Fitting a nanobody to dihydroneopterin aldolase

A protein surface that mixes nonpolar side chains with acids and lysines poses an awkward problem. Covering the nonpolar groups is favorable, but every polar neighbor stripped of water needs a replacement partner. The site considered here, a stretch of helices and a loop on dihydroneopterin aldolase from Desulfurobacteriaceae, presented such a mixture.

Target sequence: MIKRSVFIEGMKLHVKCGVFEEERKLGVQVLIDIRVESTEFVDYQELYELIFKTASEMQFTYLEDLGEILLNKVRKRWNPECIEIKMTKLSVPFQHSFSKAGVNLIWKR

Starting nanobody sequence: QLQLVESGGGLVQAGGSMRLSCAASRNLDLLEIGWHRQAPGKQRELVAKILLRSINYADSVKGRFTISRDNTKNTVYLQMNSLKVEDTAVYYCAAYDYLDEKHYWGQGTQVTVSS

Predicted starting complex, target first:
């Protein structure tokens, strides 16, 4: 059996998210990678627009909360078998020695 | 579909405390729910809201007001401490449901802070 999925990689968004108040007010740059495994047709332009609209409407502390909302919207729209979302912050307001940090959420039916 | 019912408003002296409650007609999952207020002659403004683990406060109430929720009772609370005369307003419970993309509003409860 062939399993098929639709994906978007490297979707760059400006989101009002973070533990620090400045991040929530000014916003930060986030990369979103998403993969949706579904027997229904998933239009990646529609998927992009769903993500963009949702992220533009939210102000939140944790990337996990954006991810949970996105998972539930995708589940409602396409009733998929699997969703994987990776969200990467491109900058953080503290000293660090890593290149990237983020959150990965996986949902399976 | 979603009904919101506020309670707990009334008259309080400046410096006092008051707690507002908002009962929702269904569970709070994926609702961005909280409080807005409208003083006479002013635009309605956000006071506090909660979505999952994220909480946001207006700058004017930060440190004085606390929003919380009890998911088993489908209820959101606003604890208001160190009340000022300028906190006088009608307080509305409001929710945004990310799944149906609709806004819901309660009827409002009056809070009056006297000097």
């Amino acid at each position: 059996m062939i399993k098929r999925s639709v994906f978007i990689e490297g979707m760059k968004l400006h989101v009002k998210c973070g533990v620090f108040e400045e991040e929530r007010k000014l916003g930060v740059q986030v990369l979103i990678d998403i993969r949706v495994e579904s027997t229904e047709f998933v239009d990646y332009q529609e998927l992009y627009e769903l993500i963009f609209k949702t992220a533009s409407e939210m102000q939140f502390t944790y990337l996990e909360d954006l991810g949970e909302i996105l998972l539930n919207k995708v589940r409602k729209r396409w009733n998929p078998e699997c969703i994987e979302i990776k969200m990467t912050k491109l900058s953080v307001p503290f000293q660090h020695s890593f290149s990237k940090a983020g959150v990965n959420l996986i949902w399976k039916r | 579909q979603l009904q919101l019912v506020e309670s707990g408003g009334g008259l309080v002296q400046a410096g006092g405390s008051m707690r507002l409650s908002c009962a929702a007609s269904r569970n709070l999952d994926l609702l961005e729910i909280g409080w807005h207020r409208q003083a006479p002659g002013k635009q309605r403004e956000l006071v506090a809201k909660i979505l999952l683990r994220s909480i946001n406060y207006a700058d004017s109430v930060k440190g004085r007001f606390t929003i919380s929720r009890d998911n088993t009772k489908n209820t959101v609370y606003l604890q208001m401490n160190s009340l000022k005369v300028e906190d006088t307003a009608v307080y509305y419970c409001a929710a945004y449901d990310y799944l149906d993309e609709k806004h819901y509003w309660g009827q409002g409860t009056q809070v009056t802070v006297s000097s």

All structures, and every gain, loss or lack of change, were computational estimates, not measurements. Residues are numbered sequentially along each chain, not by an antibody scheme. Each round modified the parent, meaning the best design up to that point.

Round 1 made L30N+R53K. Binder Leu30, in the first binding loop (CDR1), lay against target Ile69 and Asn72. Binder Arg53, in CDR2, touched target Tyr62 and held Asp65 through a salt bridge and a backbone hydrogen bond. For predicted binding, the pair was beneficial, and it became the parent. Asn30 only grazed target Asn72, while binder Lys53 kept the Tyr62 contact and backbone bond without the salt bridge. Elsewhere, binder Leu51 reached target Phe60, and binder Ser54 and Tyr98 gained hydrogen bonds to the target's Tyr62 backbone and Asn72, respectively. The loops may have settled better, though neither substitution could be credited alone.

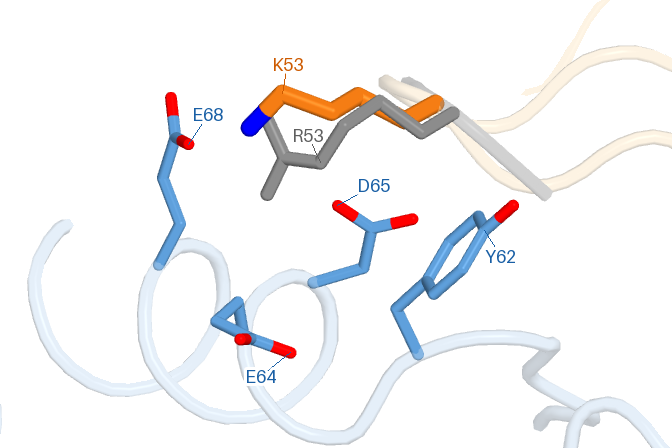
R53K near target Tyr62, Asp65 and Glu68, with the old side chain gray, the new one orange and target residues blue. Each close-up shows one of several predicted models, with close polar atoms joined by dashes; a bond that most other predictions lack is treated as absent in the text.

Round 2 made L52Y+S54Y. Binder Leu52 rested on target Asp65, Glu68 and Ile69. Binder Ser54 sat against target Phe60 and Thr61, hydrogen bonding to Asp65 and the backbones of Thr61 and Tyr62. The computed verdict was a large loss. Tyr52 no longer touched Glu68, and Tyr54 traded the serine's hydrogen bonds for one to target Gln59. An aromatic ring probably could not fit where the small hydroxyl had been.

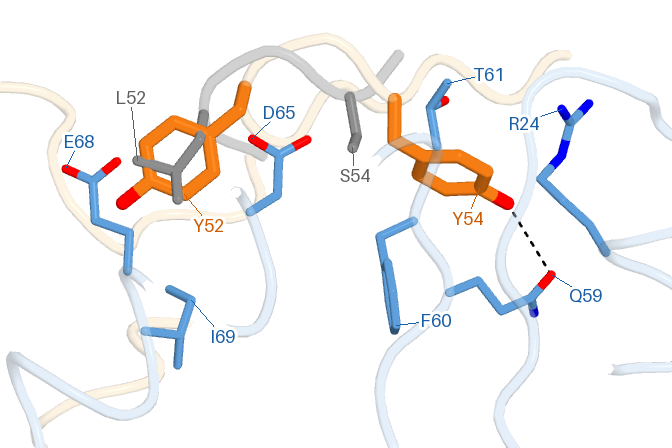
L52Y+S54Y with target Gln59, Phe60, Thr61, Asp65, Glu68 and Ile69.

Round 3 made E32R, reversing the charge of a CDR1 glutamate that only brushed target Met58. Following it, the modelled complex was less stable. Arg32 skimmed target Glu57 and Met58 without forming a salt bridge, and these faint contacts did not explain the loss.

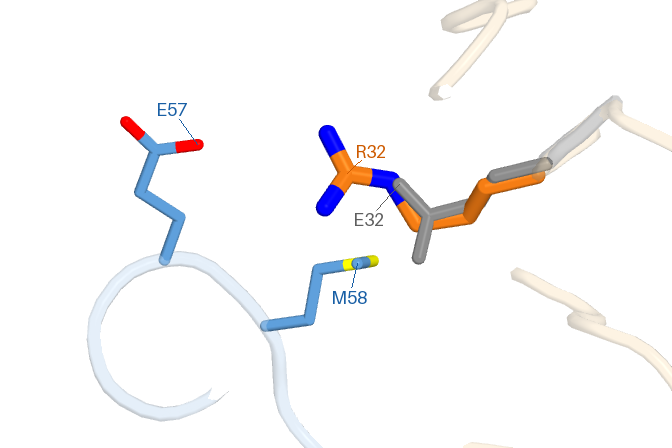
E32R beside target Glu57 and Met58.

Round 4 made Y96H+Y98G in CDR3. Binder Tyr96 scarcely reached target Glu57 and Met58. Binder Tyr98 covered target Met58, Ile69 and Lys73, hydrogen bonding to Asn72 and, through its own backbone, to Lys73. Computed binding was far weaker, and the nanobody could no longer be placed reliably. Glycine removes the ring and loosens the backbone, a plausible cause, although His96 may have contributed.

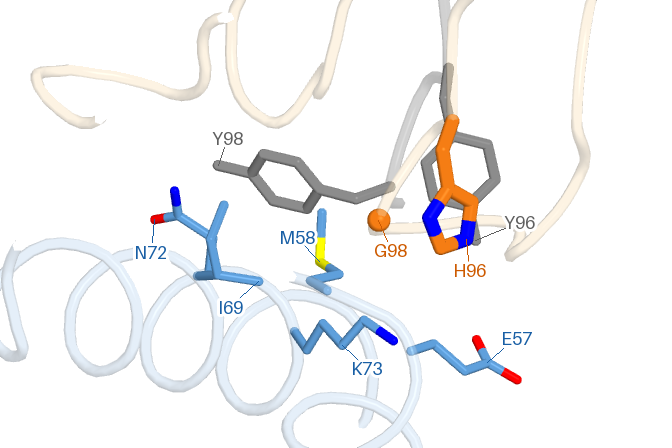
Y96H+Y98G with target Glu57, Met58, Ile69, Asn72 and Lys73.

Round 5 made Y98L alone, replacing the ring over target Met58, Ile69 and Lys73 with a branched aliphatic group. In the prediction, this seemed to hurt binding badly. No dependable binding geometry emerged, suggesting that nonpolar character was not enough and that the ring's flat shape or reach mattered.

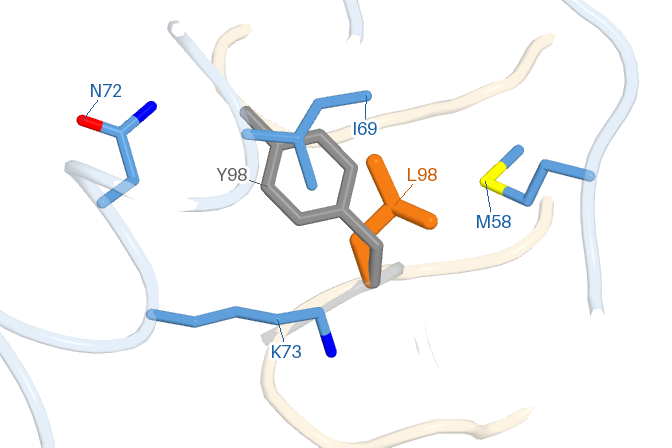
Y98L with target Met58, Ile69, Asn72 and Lys73.

Round 6 made E101Q. Binder Glu101, in CDR3, formed salt bridges with target Lys53 and Lys73. The outcome was a loss of predicted binding. Gln101 managed only a hydrogen bond to target Lys53. Binder Asp100 also lost its salt bridge to target Lys76, and binder Leu52 its contact with Ile69. Since glutamine is nearly the same size as glutamate, the missing charge was the likely cause.

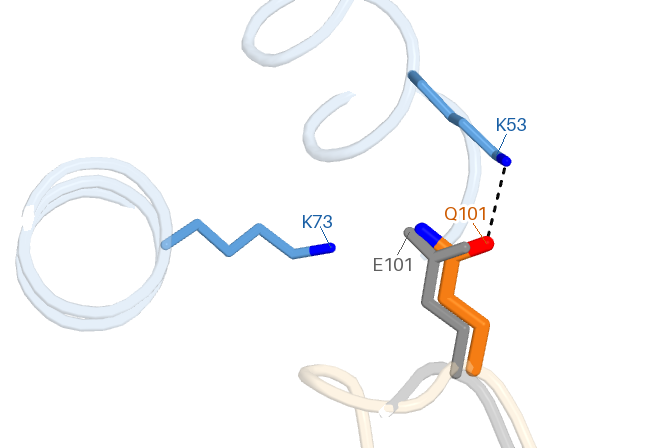
E101Q with target Lys53 and Lys73.

Round 7 made Y98F, removing only the hydroxyl from the binder tyrosine that hydrogen bonded to target Asn72. For modelled binding, this was harmful. Phe98 still covered target Met58 and Ile69 and kept its backbone bond to Lys73, but lost the Asn72 bond and the packing against Lys73. The penalty was smaller than with leucine, implying that both ring and hydroxyl contributed.

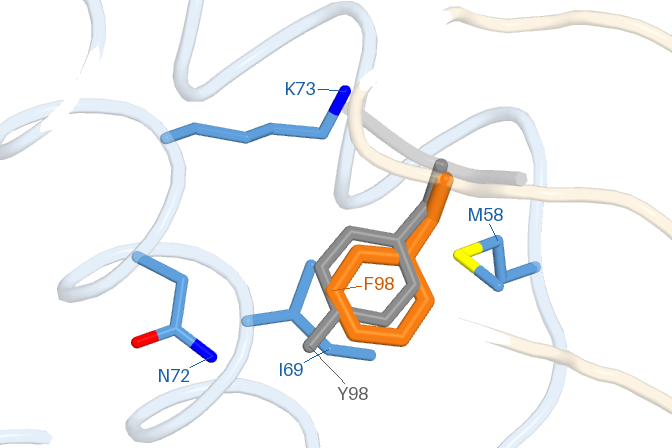
Y98F with target Met58, Ile69, Asn72 and Lys73.

Round 8 made L51V, shortening a CDR2 side chain that touched target Met58, Phe60 and Ile69. The predicted verdict was a gain, and Val51 joined the parent. In this model the valine packed only against Met58. Binder Lys49 gained a hydrogen bond to target Gln59 as binder Asn56 lost one, and Tyr98 loosened its hold on target Asn72 and Lys73. The contacts did not explain the improvement; valine may simply have suited the loop's shape.

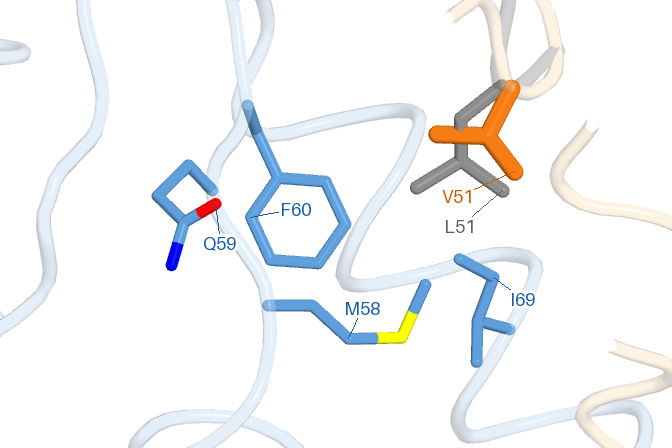
L51V with target Met58, Gln59, Phe60 and Ile69.

Round 9 made I33M+N56Q. Binder Ile33 had no consistent contact with the target, and binder Asn56 only grazed target Arg24 and Gln59. Afterward, the complex was predicted to be more stable, and both substitutions were carried forward. Gln56 lay against Gln59, while Met33 still made no steady contact. Binder Tyr98 recovered its interactions with target Asn72 and Lys73, and binder Leu99 packed against Lys76. The longer amide may have reached better, or methionine may have adjusted the nanobody internally.

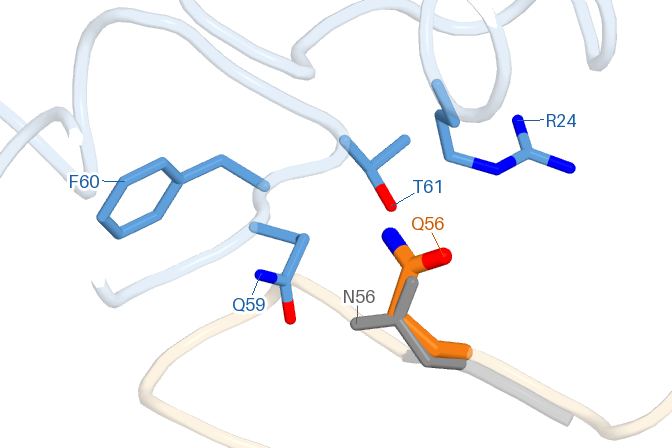
N56Q with target Arg24, Gln59, Phe60 and Thr61.

Round 10 made K49Q+K53A. Binder Lys49 hydrogen bonded to target Gln59, and binder Lys53 leaned on target Tyr62 with its backbone bonded to Asp65. The calculation gave much weaker binding and no trustworthy arrangement of the complex. Losing the packing on Tyr62, the bond to Gln59 or positive charge near the acidic helix could each have been responsible.

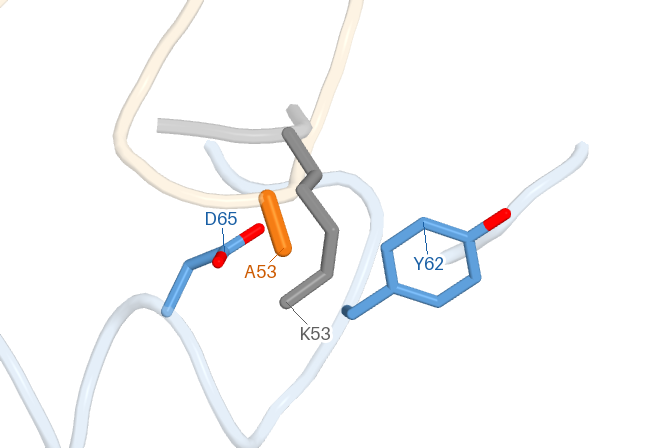
Binder substitution K53A with target Tyr62 and Asp65.

Round 11 made N30L+E32L. Binder Asn30 hardly met target Asn72, while binder Glu32 now rested on Met58. The pair seemed to hurt predicted binding. Leu30 regained its original contacts with target Ile69 and Asn72, and Leu32 stayed on Met58. However, binder Tyr98 came off Met58, and binder Lys49 shifted from target Gln59 to Met58 and the Glu57 backbone. Added nonpolar contact in CDR1 may have displaced more useful interactions.

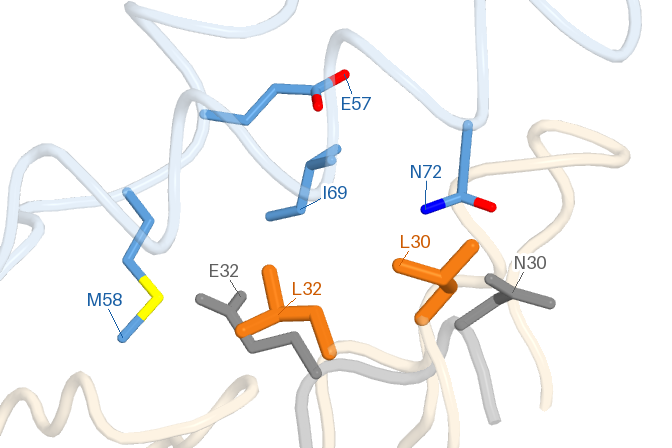
N30L+E32L with target Glu57, Met58, Ile69 and Asn72.

Round 12 made S54D+Y98W. Binder Ser54 bonded to the target loop backbone and Asp65, and binder Tyr98 spanned target Met58, Ile69 and Lys73. The outcome was a large loss of computed binding, with no reliable placement. Aspartate would put a negative charge beside target Asp65, and tryptophan might overfill the tyrosine's space, but their effects could not be separated.

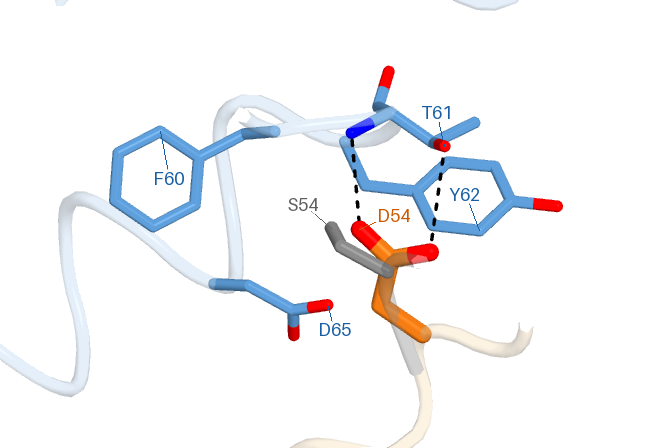
S54D with target Phe60, Thr61, Tyr62 and Asp65.

Round 13 made V51I+E101D. In this parent, binder Val51 touched target Met58, Phe60 and Ile69, and binder Glu101 bridged target Lys53 and Lys73. For predicted binding, the pair was inconsequential, and the parent stayed. Ile51 packed only against Ile69. Asp101 kept the bridge to target Lys53 but sat near the like-charged Glu57. Preserving each side chain's chemical character was apparently sufficient.

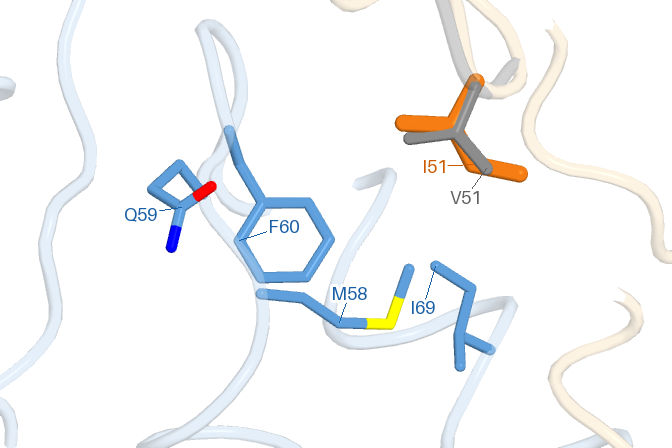
V51I with target Met58, Gln59, Phe60 and Ile69.

Round 14 made L52K+L99K. Binder Leu52 lay on target Asp65, Glu68 and Ile69. Binder Leu99 lay on target Asn72, Lys73 and Lys76, its backbone hydrogen bonded to Lys76. The modelled verdict was a heavy loss, leaving the binding geometry uncertain. Both leucines probably covered the carbon-rich stems of charged residues, which lysine would do less well, and Lys99 would also face repulsion from the target's lysines.

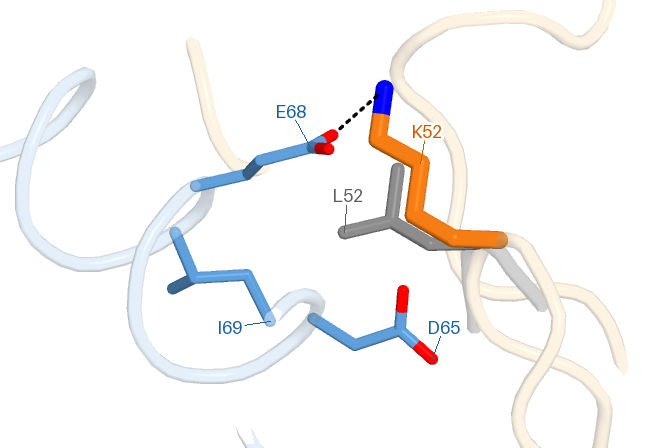
L52K with target Asp65, Glu68 and Ile69.

Round 15 made V51L+K53R, restoring two starting residues. Binder Val51 touched target Met58, Phe60 and Ile69, and binder Lys53 contacted Tyr62 and Asp65. With this reversal, the modelled complex was less stable. Leu51 kept the same partners and Arg53 formed salt bridges with target Asp65 and Glu68, while binder Lys49 lost its bond to Gln59. Exposed salt bridges often barely repay the cost of shedding water and immobilizing a side chain, which may have applied here.

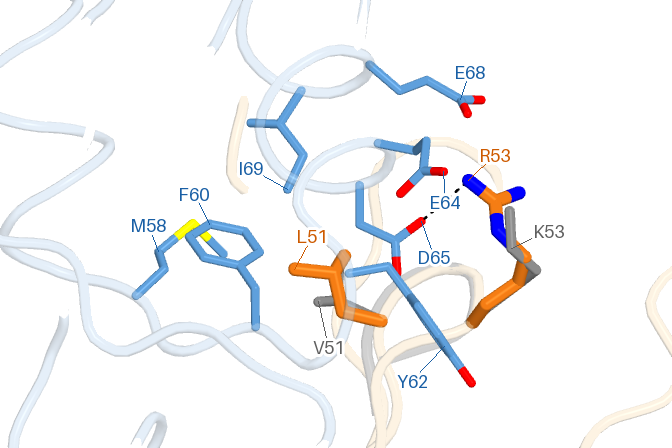
V51L+K53R with target Met58, Phe60, Tyr62, Asp65, Glu68 and Ile69.

Round 16 made S54T+L99F. Binder Ser54 bonded to target Thr61, Tyr62 and Asp65, and binder Leu99 contacted Asn72, Lys73 and Lys76. Computed binding was weaker. Thr54 kept most of the serine's interactions but lost the bond to the Tyr62 backbone. Phe99 kept its packing partners but lost the backbone bond to Lys76. Their binder neighbors Ile55 and Asp100 lost polar links to target Thr61 and Lys76, respectively. Extra bulk at either position may have nudged the loops out of alignment.

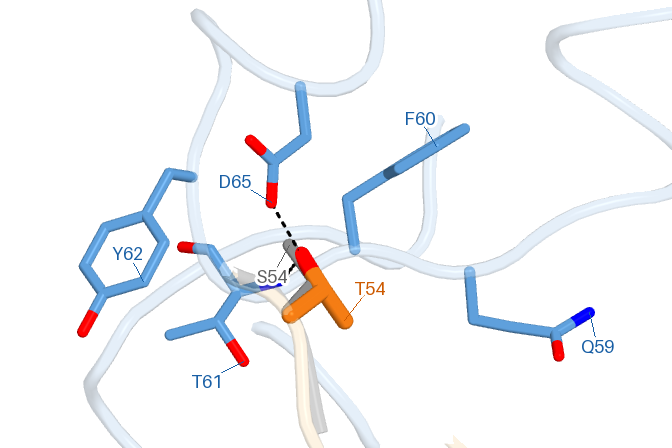
S54T with target Phe60, Thr61, Tyr62 and Asp65.

Round 17 made E101D alone, shortening the binder acid that paired with target Lys53 and Lys73. It seemed neutral for predicted binding and was not kept. Asp101 bridged only target Lys53, and binder Tyr98 lost its bond to Asn72. Set beside E101Q, this suggested that charge mattered more than length. It also cautioned against attributing the Y98F penalty entirely to the Asn72 bond.

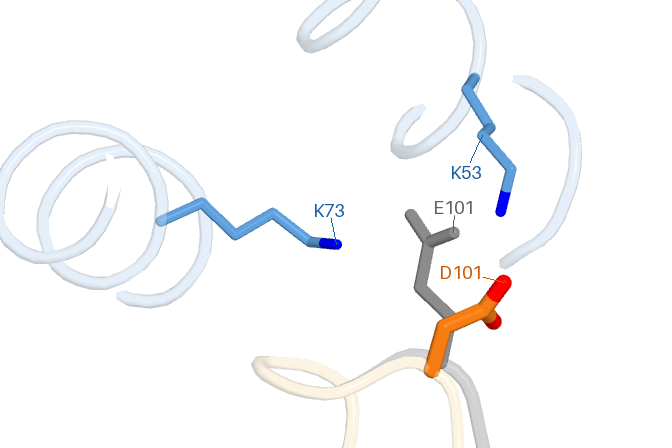
E101D with target Lys53 and Lys73.

Round 18 made N30Q+L99Q. Binder Asn30 just brushed target Asn72, whereas binder Leu99 nestled among Asn72, Lys73 and Lys76. The outcome was a large predicted loss of binding, with no credible placement. Putting a polar amide at the closely packed position 99 was the likelier cause, though it was not tested alone.

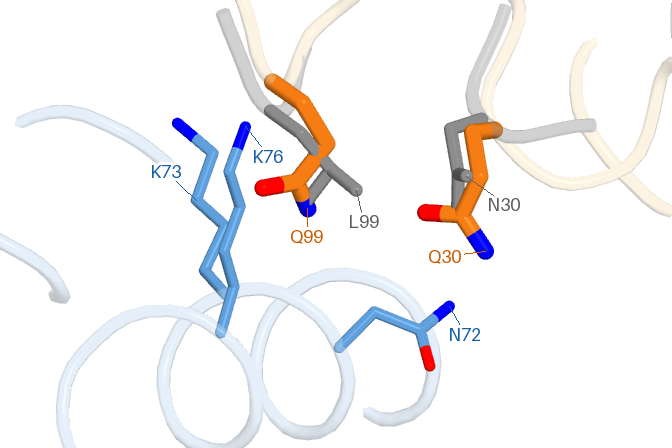
N30Q+L99Q with target Asn72, Lys73 and Lys76.

Round 19 made L52S+L99I, changing the binder leucines that lay along the target helix from Asp65 to Lys76. For predicted binding, this was very harmful, and the complex had no well-defined arrangement. Serine would remove most of the nonpolar surface at 52, while isoleucine branches closer to the backbone and might fit poorly at 99.

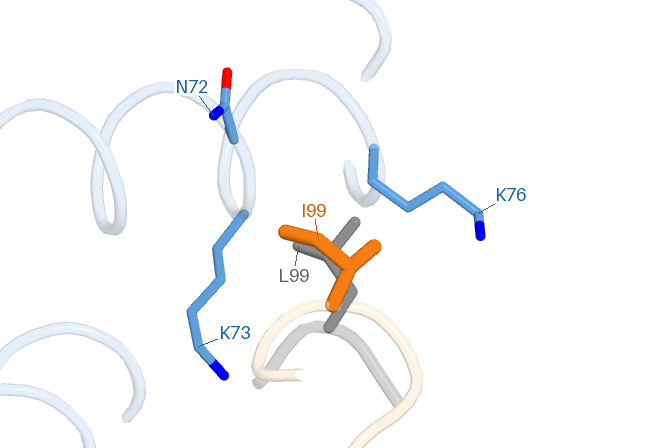
L99I with target Asn72, Lys73 and Lys76.

The best design overall was the parent established in round 9. It carried L30N+I33M+L51V+R53K+N56Q, had a confidently modelled interface and was predicted to bind far better than the start.

Final sequence: QLQLVESGGGLVQAGGSMRLSCAASRNLDNLEMGWHRQAPGKQRELVAKIVLKSIQYADSVKGRFTISRDNTKNTVYLQMNSLKVEDTAVYYCAAYDYLDEKHYWGQGTQVTVSS

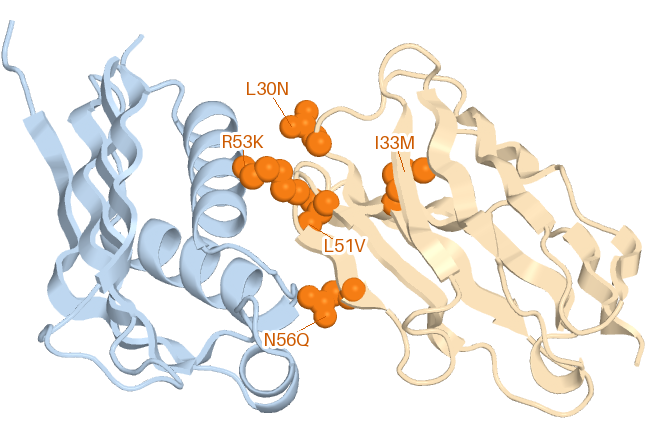
The final complex, with the target pale blue, the binder pale orange and side chains that differ from the start as orange spheres.

The predictions favored an interface carried by CDR2 and CDR3. In CDR2, they favored a compact, branched nonpolar residue at 51 over target Met58, Phe60 and Ile69, leucine at 52 along the helix, and lysine at 53 against target Tyr62. The small hydroxyl of binder Ser54 fitted between the target's loop backbone and Asp65, while binder Lys49 and Gln56 engaged target Gln59. In CDR3, they favored tyrosine at 98, leucine at 99 against the target's lysine stems, and an acid of either length at 101 near target Lys53. The evidence was most direct at binder positions 51, 98 and 101, which were substituted singly; the other preferences rested on paired changes.

The predictions disfavored removing the ring at 98 or the charge at 101, and placing arginine at 32. They also went against designs with larger residues at 54, polar replacements for the leucines at 52 and 99, or added leucines in CDR1. Close fit and well-placed hydrogen bonds appeared to count for more than extra bulk or additional salt bridges.